Mutating an antibody Fv against a barstar family protein

The target is a barstar family protein from an Erysipelotrichia bacterium: MNIYILNGKMFTTKKEAYSYLKRILPLPTYFSNNLDSLYDCLVDYLQNATIILINQKDLLDNLNDYGKNIIDVFEDVTKNVENFTFIKQ

The starting binder is an antibody Fv: VH: EVQLQQSGPELVKPGASVKISCKASGYTFTKYYMNWVKQSHGKSLEWIGDIDPSKGKASYNQKFKARATLTVDKSSSTAYMELRSLTSEDSAVYYCVKLLGGKRPLFVFGVWGTGTTVTVSS VL: DIVMTQSPASLAVSLGQRATISCRASKSVDDRGFSFLHWYQQKPGQPPKLLIYLASILQSGVPVRFSGSGSGTDFTLNIHPVEEEDVATYYCQHASQLPVTFGSGTKLEIK

Computed backbone of the complex, before any changes:
């Protein structure tokens, strides 16, 4: 089981958010930099992982509703993948 | 809001058994392992064991395995710990505890119950 | 079992000063690049409360004047500046193997 720490401060724009996610998470090369692709890739490639998001407020401050949508993707994966764990700080 | 409401204090005689309840609310009960921790007066905390509420499967610290039984009732979102053959050494506060992140990835005790004081008097 | 040794057993610190609490494990608690070492605060009459996990990550709602550091077998909890509400007993806990075990606690008092 792998542990990944995501820092909300690195989510400065939509473009930077996806660049950051690709740097930290083992996403496949066909990842398409959108919410639907993020969900699918997390389900397919991070089936036994713990994701810890620190500085959640900074993510929300920077990206507003889109930031909430990114968080919701991780929450939705948690509901549908038994060994996927998401912790928000 | 996650809450773990425990049953009230117990005064029992040596040799008896006690069964403590822990009612969970504010989260999906079956997705998160429930843990039990003992705190003796003036002593450190001790992990007793945990239980997977979805499967009803428990694991125990070897120290407690012979005398402790962990169970759940999924329909009422309630976890139970029974401790048998009580001695004065069992006088303590017992906590149910929900893990941060749910299952054992980090084994971090995120949300603690209200505590149940057990007093074993002769 | 991994034995967790805390020091000091108690300390008294003036308001606004730094409190430093040590935790030593009898065996490394590191795994996969993380230290599986957690800190809890317990105020009189209350359940323990999570402060810090994985040596240095603050739990939501915990003031930034709390910080954790260390790796392997040696860990430190720092409180700076110490405030009146910090009067409590502090416990470390490892999670690198079963059974998980706790330190014996450090009681913080205001001088």
């Amino acid at each position: 089981m792998n542990i990944y720490i995501l820092n909300g401060k690195m989510f400065t724009t939509k473009k930077e958010a996806y660049s950051y996610l690709k740097r930290i998470l083992p996403l496949p090369t066909y990842f398409s930099n959108n919410l639907d692709s993020l969900y699918d890739c997390l389900v397919d490639y991070l089936q036994n992982a713990t994701i810890i998001l620190i500085n959640q407020k900074d993510l929300l401050d920077n990206l507003n509703d889109y930031g909430k949508n990114i968080i919701d993707v991780f929450e939705d994966v948690t509901k549908n993948v038994e060994n996927f764990t998401f912790i928000k700080q | 809001e996650v809450q773990l409401q425990q049953s009230g204090p117990e005064l029992v005689k040596p040799g008896a058994s006690v069964k403590i309840s822990c009612k969970a609310s504010g989260y999906t009960f079956t997705k998160y392992y429930m843990n039990w921790v003992k705190q003796s007066h003036g002593k450190s905390l001790e992990w007793i064991g945990d239980i997977d509420p979805s499967k009803g499967k428990a694991s125990y610290n070897q120290k407690f395995k012979a005398r402790a039984t962990l169970t759940v009732d999924k329909s009422s979102s309630t976890a139970y710990m029974e401790l048998r053959s009580l001695t004065s050494e069992d006088s303590a506060v017992y906590y149910c505890v929900k893990l941060l992140g749910g299952k054992r990835p980090l084994f971090v005790f995120g949300v603690w119950g209200t505590g149940t004081t057990v007093t074993v008097s002769s | 079992d991994i034995v967790m040794t805390q020091s000091p057993a108690s300390l008294a610190v003036s308001l606004g000063q730094r409190a430093t609490i040590s935790c030593r494990a009898s065996k490394s608690v590191d795994d996969r690049g993380f230290s599986f070492l957690h800190w809890y605060q317990q105020k009189p009459g209350q359940p323990p409360k999570l402060l810090i996990y994985l040596a240095s990550i603050l739990q939501s709602g915990v003031p930034v004047r709390f910080s954790g550091s260390g790796s392997g077998t040696d860990f430190t909890l720092n409180i700076h500046p110490v405030e009146e509400e910090d009067v409590a007993t502090y416990y470390c806990q490892h999670a690198s193997q079963l059974p998980v075990t706790f330190g014996s606690g450090t009681k913080l008092e205001i001088k």

The site is mainly a sheet surface carrying the target's Ile3, Ile5, Thr50, Ile52, Thr85 and Ile87. Around it lie the terminal residues Met1 and Gln89, and a helix end and loop running from Thr78 to Asn83. Binder residues are marked heavy-chain or light-chain and numbered sequentially along each chain. All structures and binding outcomes here are predictions from modeled complexes, not measurements. Each variant is built on and compared with the working design, the best one up to that point.

We begin with light-chain I57M, in CDR-L2, where the isoleucine rests against the target's Ile52. Compared with the working design, the predicted result is worse. The methionine reaches Ile5 instead, and light-chain Ser60 loses a hydrogen bond to Gln89, although heavy-chain Lys55 gains a salt bridge to Glu82. A compact, branched side chain probably fits beside Ile52 better than a flexible one.

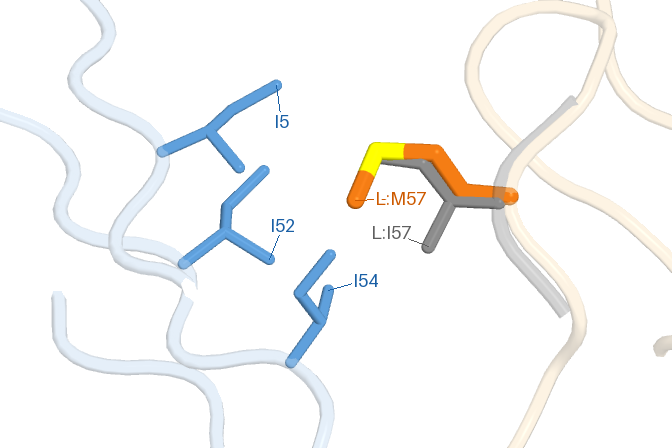
Light-chain I57M near the target's Ile5, Ile52 and Ile54, with the old side chain gray, the new one orange and target residues blue. Each close-up shows one of several predicted models, with close polar atoms joined by dashes; the text goes by what most predictions agree on, which may be fewer bonds.

The next variant combines heavy-chain G101I and P105A, in CDR-H3, with light-chain S60E. Gly101 grazes the target's Thr85 and Ile87, Pro105 lies against Met1, and Ser60 hydrogen-bonds to Gln89 through both backbone and side chain. This variant's predicted binding is far weaker. Ile101 packs against Thr85 and Ile87, Ala105 still meets Met1, and Glu60 keeps only the backbone bond. Crowding at 101 or the new charge at 60 could be responsible, but the mutations cannot be separated here.

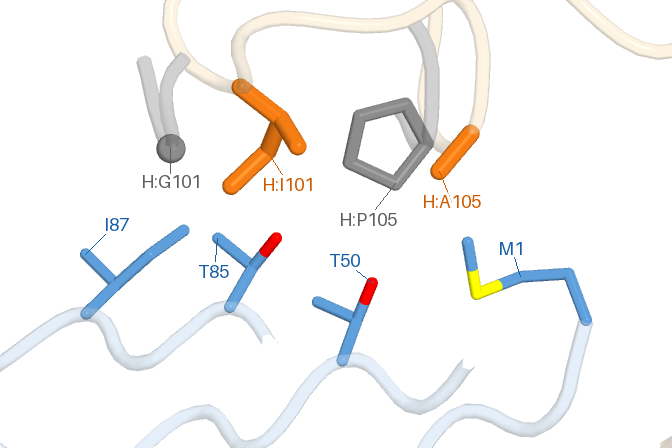
Heavy-chain G101I and P105A with the target's Met1, Thr50, Thr85 and Ile87.

Light-chain L58E, Q59N and S60L change a stretch of CDR-L2 facing the target's Gln89, which Leu58 brushes and Gln59 and Ser60 hydrogen-bond. With these mutations, predicted binding gets better, and all three enter the working design. Glu58 remains peripheral, Asn59 keeps a hydrogen bond, and Leu60 retains the backbone bond while packing against Gln89. Heavy-chain Gly101 also gains a backbone bond to Thr85. Adding packing while preserving polar contacts may be what helps, though the credit belongs to the set.

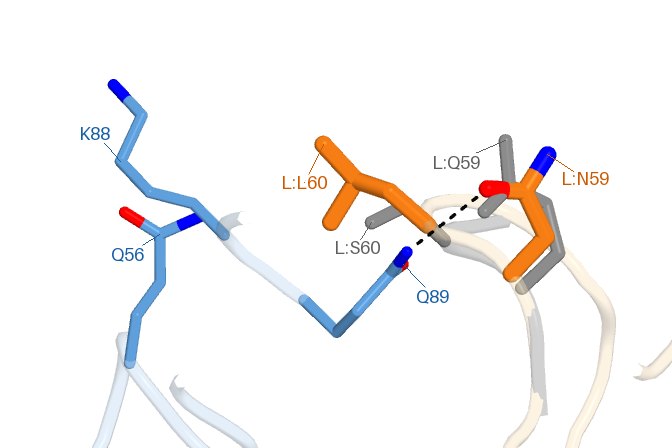
Light-chain S60L and Q59N with the target's Gln56, Lys88 and Gln89.

Here we examine light-chain R32P, Y53H and N59K. Arg32, in CDR-L1, hydrogen-bonds to the backbone of the target's Met1. The framework residue Tyr53 packs against Ile52 and Gln89 and, like Asn59, hydrogen-bonds to Gln89. Predicted binding is greatly diminished. The complex has no reliable modeled arrangement, so new contacts cannot be read. Disturbing bonds to both ends of the target chain at once is a plausible cause.

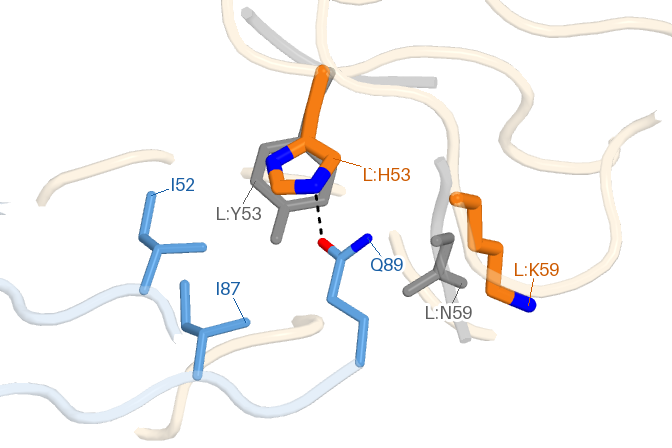
Light-chain Y53H and N59K with the target's Ile52, Ile87 and Gln89.

Heavy-chain K55P and L100V come together with light-chain F34Y. Lys55, in CDR-H2, only skims the target's Glu82, while Leu100 sits against Ile87 and Phe34 covers Ile3 and Ile5. After these mutations, predicted binding is reduced. Pro55 has no lasting contact, Val100 still reaches Ile87, and Tyr34 keeps its packing and adds a hydrogen bond to the Ile3 backbone. The contacts do not single out a cause, but an extra hydrogen bond evidently does not guarantee a better variant.

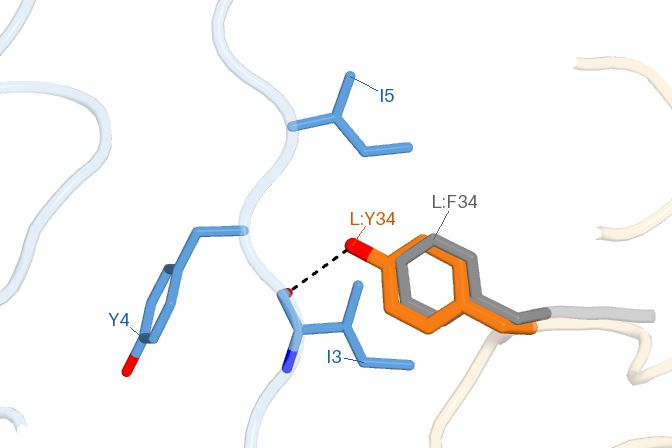
Light-chain F34Y with the target's Ile3, Tyr4 and Ile5.

Another variant joins heavy-chain K103M to light-chain Y53N and L54E. Lys103 forms a salt bridge with the target's Glu82, Tyr53 contacts Ile52 and Gln89, and Leu54 lightly touches Ile52. Against the working design, the prediction is far worse. No dependable binding geometry emerges. The salt bridge is no longer possible, and polar groups replace the ring and leucine beside the nonpolar Ile52; either change could contribute.

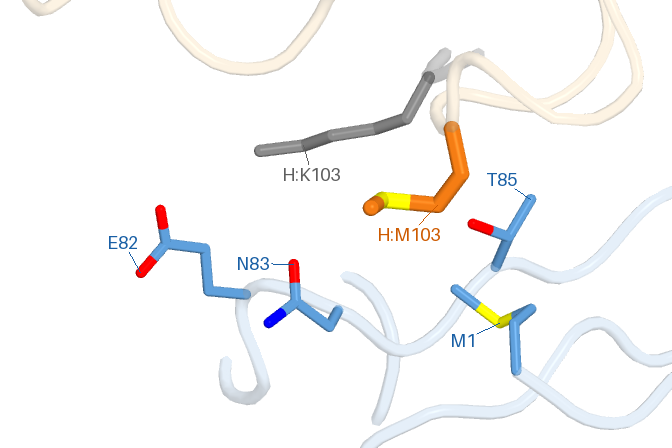
Heavy-chain K103M, laid onto the working design's pose, with the target's Met1, Glu82, Asn83 and Thr85.

Heavy-chain L106W enlarges a CDR-H3 residue that packs against the target's Ile3. The variant is predicted to bind far more weakly. Yet the tryptophan touches Ile3, Thr50, Ile52 and Ile87, and heavy-chain Lys31 gains bonds to the backbone of Val81, Glu82 and Phe84, while heavy-chain Gly101 loses its bond to Thr85. The bulky ring may displace the loop: touching more of the target need not mean fitting it better.

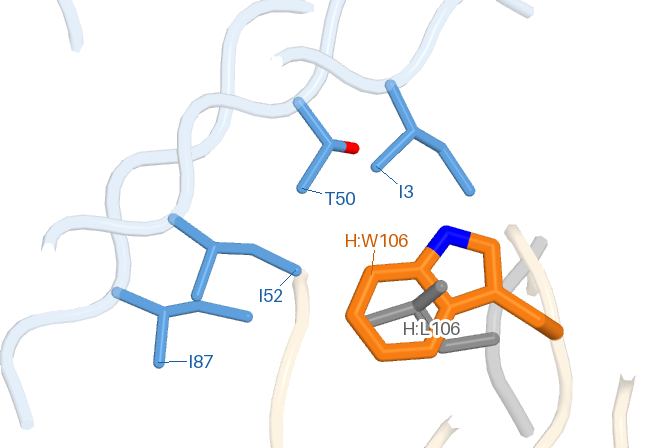
Heavy-chain L106W with the target's Ile3, Thr50, Ile52 and Ile87.

Heavy-chain L106T replaces the same leucine, again packed on Ile3, with something smaller and more polar. Predicted binding gets worse. The threonine hardly reaches Ile3, and heavy-chain Lys103 loses its salt bridge to Glu82, though heavy-chain Lys31 now meets Thr78. Together with the tryptophan result, this suggests a space suited to a medium-sized nonpolar side chain.

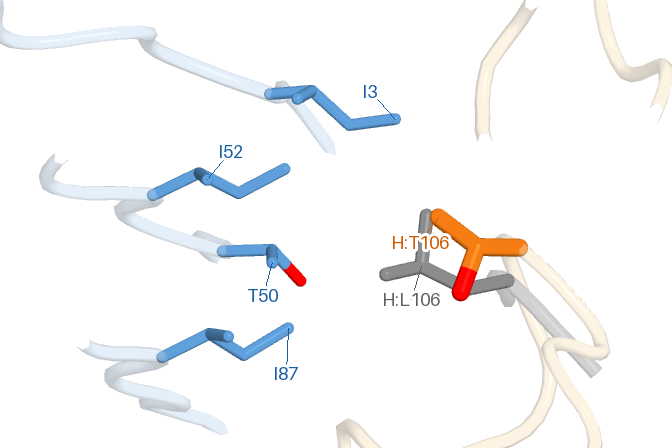
Heavy-chain L106T with the target's Ile3, Thr50, Ile52 and Ile87.

Next we examine heavy-chain L100G with light-chain F34W and F36V. Leu100 contacts the target's Ile87, both phenylalanines contact Ile3, and Phe34 also reaches Ile5. Modeled binding is sharply diminished, and the Fv's placement becomes uncertain. Shrinking two nonpolar side chains while enlarging another probably spoils the fit over these isoleucines, in unknown shares.

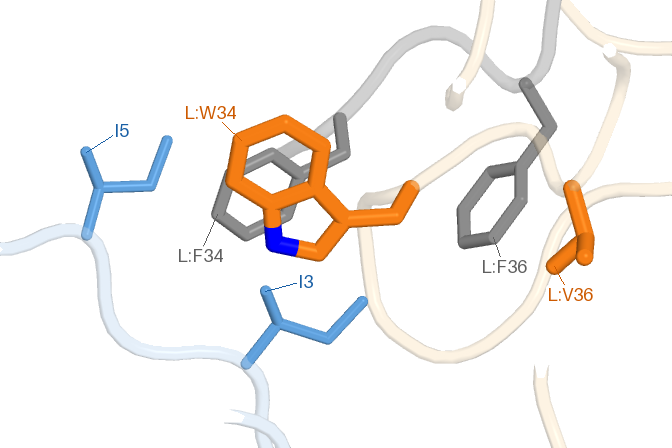
Light-chain F34W and F36V with the target's Ile3 and Ile5.

Heavy-chain L106R is combined with light-chain F34V and Y53E. The original residues cover the target's Ile3 (Leu106), Ile3 and Ile5 (Phe34), and Ile52 and Gln89 (Tyr53). Expected binding after these changes is greatly reduced, with no trustworthy structure to inspect. Burying charges against isoleucines is generally costly because it strips away their water, and losing both aromatic rings may add to the penalty.

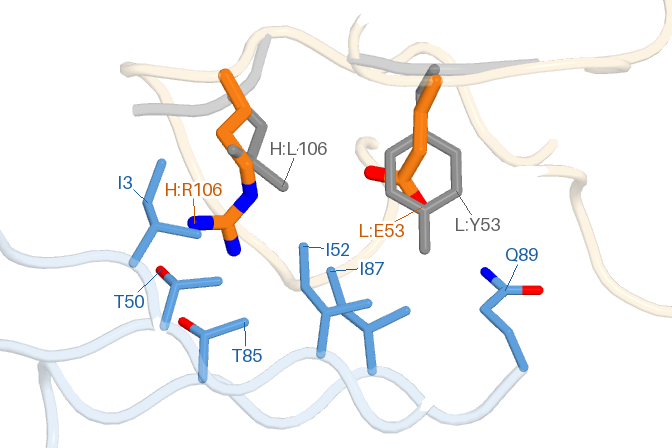
Heavy-chain L106R and light-chain Y53E, laid onto the working design's pose, with the target's Ile3, Thr50, Ile52, Thr85, Ile87 and Gln89.

Heavy-chain P105A now appears alone, replacing the proline that lies against the target's Met1. Relative to the working design, the prediction is better, and the mutation is carried forward. Alanine keeps the Met1 contact. Heavy-chain Lys31 gains packing on Thr78 and bonds to the backbone of Val81 and Glu82, while heavy-chain Gly101 gives up its bond to Thr85. Removing proline's backbone constraint may let CDR-H3 settle differently. The earlier loss with P105A therefore probably came from its companion mutations, although the background differed.

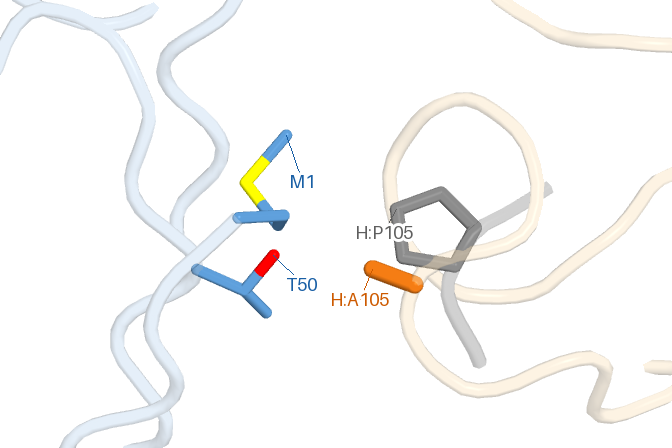
Heavy-chain P105A with the target's Met1 and Thr50.

Heavy-chain Y32F removes the hydroxyl from a CDR-H1 tyrosine that only brushes the target's Thr78 and Thr85. This variant's predicted binding is weaker. The phenylalanine makes no persistent contact, and heavy-chain Lys31 and Lys103 lose hydrogen bonds to the Phe84 backbone and to Asn83, respectively. The tyrosine may help position its neighbors at this polar edge.

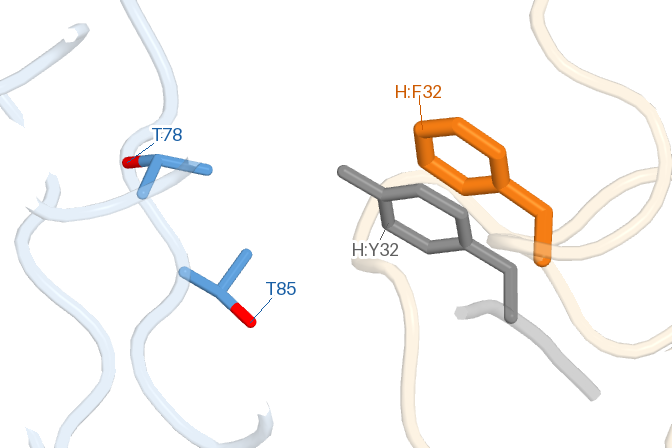
Heavy-chain Y32F with the target's Thr78 and Thr85.

Heavy-chain K103G removes a side chain that, in the current working design, hydrogen-bonds to the target's Asn83. Predicted binding stays about where it was, and the lysine is retained. Glycine makes no steady contact, so the bond appears dispensable, perhaps because water competes for it. This also hints that the light-chain mutations drove the loss in the variant containing K103M.

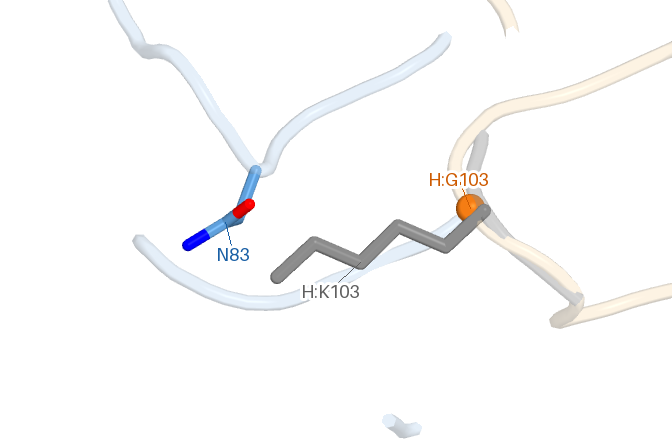
Heavy-chain K103G with the target's Asn83.

Here heavy-chain Y32I and G102L are examined with light-chain Y53F. Tyr32 skims the target's Thr78 and Thr85, the Gly102 backbone bonds to Thr85, and Tyr53 packs on Ile52 and Gln89 while hydrogen-bonding to the latter. Predicted binding is diminished. Ile32 has no stable contact, Leu102 trades the backbone bond for packing on Asn83 and Thr85, and Phe53 keeps its packing without the hydrogen bond. Heavy-chain Lys31 also loses its hold on Thr78 and Val81. The added packing seemingly cannot offset these combined losses.

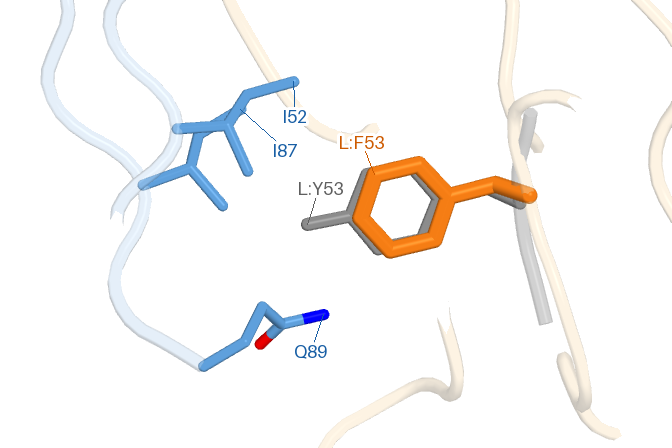
Light-chain Y53F with the target's Ile52, Ile87 and Gln89.

Heavy-chain G101Y places a large ring where glycine just grazes the target's Thr85 and Ile87. Predicted binding afterward is much reduced, and the model settles on no convincing arrangement. There may be little room here, or the loop may need glycine's backbone flexibility. Either reading also fits the variant containing G101I.

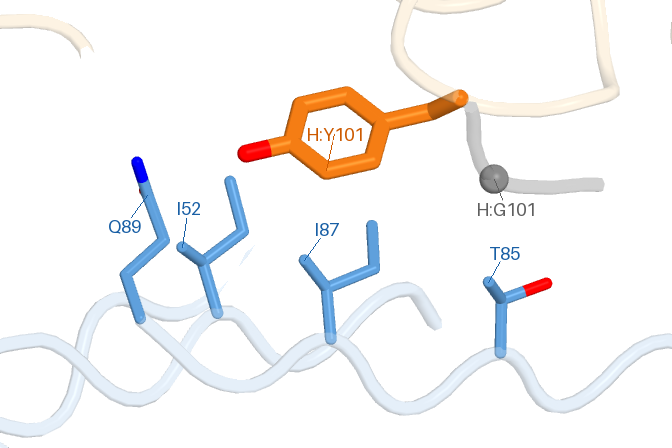
Heavy-chain G101Y with the target's Ile52, Thr85, Ile87 and Gln89.

Heavy-chain L100F puts an aromatic side chain in place of the leucine against the target's Ile87. The predicted result is worse than the working design. Phenylalanine still packs on Ile87, but heavy-chain Lys103 loses its bond to Asn83. That loss is an unlikely explanation, given K103G. Leucine's shape may simply fit better, which would agree with the variants carrying valine or glycine here.

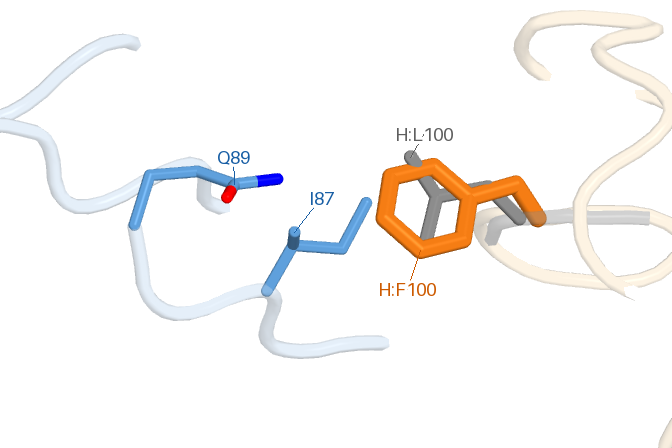
Heavy-chain L100F with the target's Ile87 and Gln89.

Heavy-chain L106M changes the leucine that now touches the target's Ile3, Thr50 and Ile52. Its predicted binding is on par with that of the working design, which keeps leucine. Methionine holds on to Ile3 and Ile52 but not Thr50. Similar size and nonpolar character probably explain why it is tolerated where tryptophan and threonine are not.

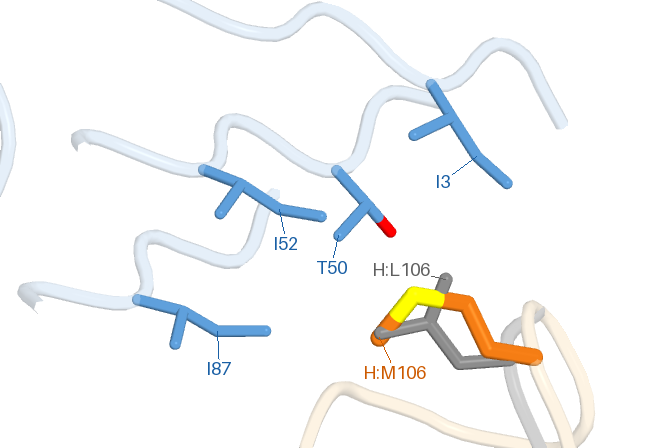
Heavy-chain L106M with the target's Ile3, Thr50, Ile52 and Ile87.

The best design overall carries heavy-chain P105A and light-chain L58E, Q59N and S60L. It is predicted to bind better than the starting Fv, with moderate confidence in the modeled interface.

Its sequence is: VH: EVQLQQSGPELVKPGASVKISCKASGYTFTKYYMNWVKQSHGKSLEWIGDIDPSKGKASYNQKFKARATLTVDKSSSTAYMELRSLTSEDSAVYYCVKLLGGKRALFVFGVWGTGTTVTVSS VL: DIVMTQSPASLAVSLGQRATISCRASKSVDDRGFSFLHWYQQKPGQPPKLLIYLASIENLGVPVRFSGSGSGTDFTLNIHPVEEEDVATYYCQHASQLPVTFGSGTKLEIK

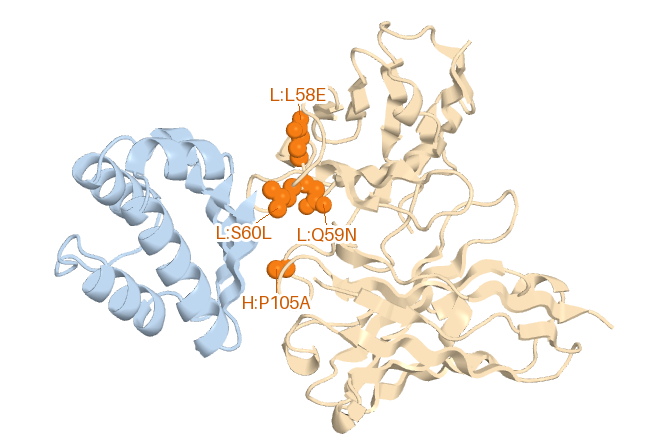
The whole final complex, with the target pale blue, the binder pale orange and the side chains that differ from the start as orange spheres.

The predictions favor a closely fitted nonpolar cover for the target's Ile3, Ile5, Ile52 and Ile87. That means leucine at heavy-chain 100, leucine or methionine at heavy-chain 106, and isoleucine at light-chain 57. Light-chain Phe34, Phe36 and Tyr53 complete the cover and look worth keeping, though they are only ever changed alongside other residues. In CDR-H3, the predictions favor glycine at 101 and alanine over proline at 105, beside the target's Met1.

Around this center, the favored design makes hydrogen bonds. Light-chain Tyr53, Asn59 and the Leu60 backbone hold the target's Gln89, and light-chain Arg32 bonds to the Met1 backbone. Heavy-chain Gly102 bonds to Thr85, and heavy-chain Lys31 engages backbone groups between Thr78 and Phe84, apparently helped by its neighbor Tyr32. The heavy-chain Lys103 side chain seems optional. The predictions argue against extra bulk at heavy-chain 100, 101 or 106, against small polar or charged groups over the isoleucines, and against judging a mutation by its added contacts alone.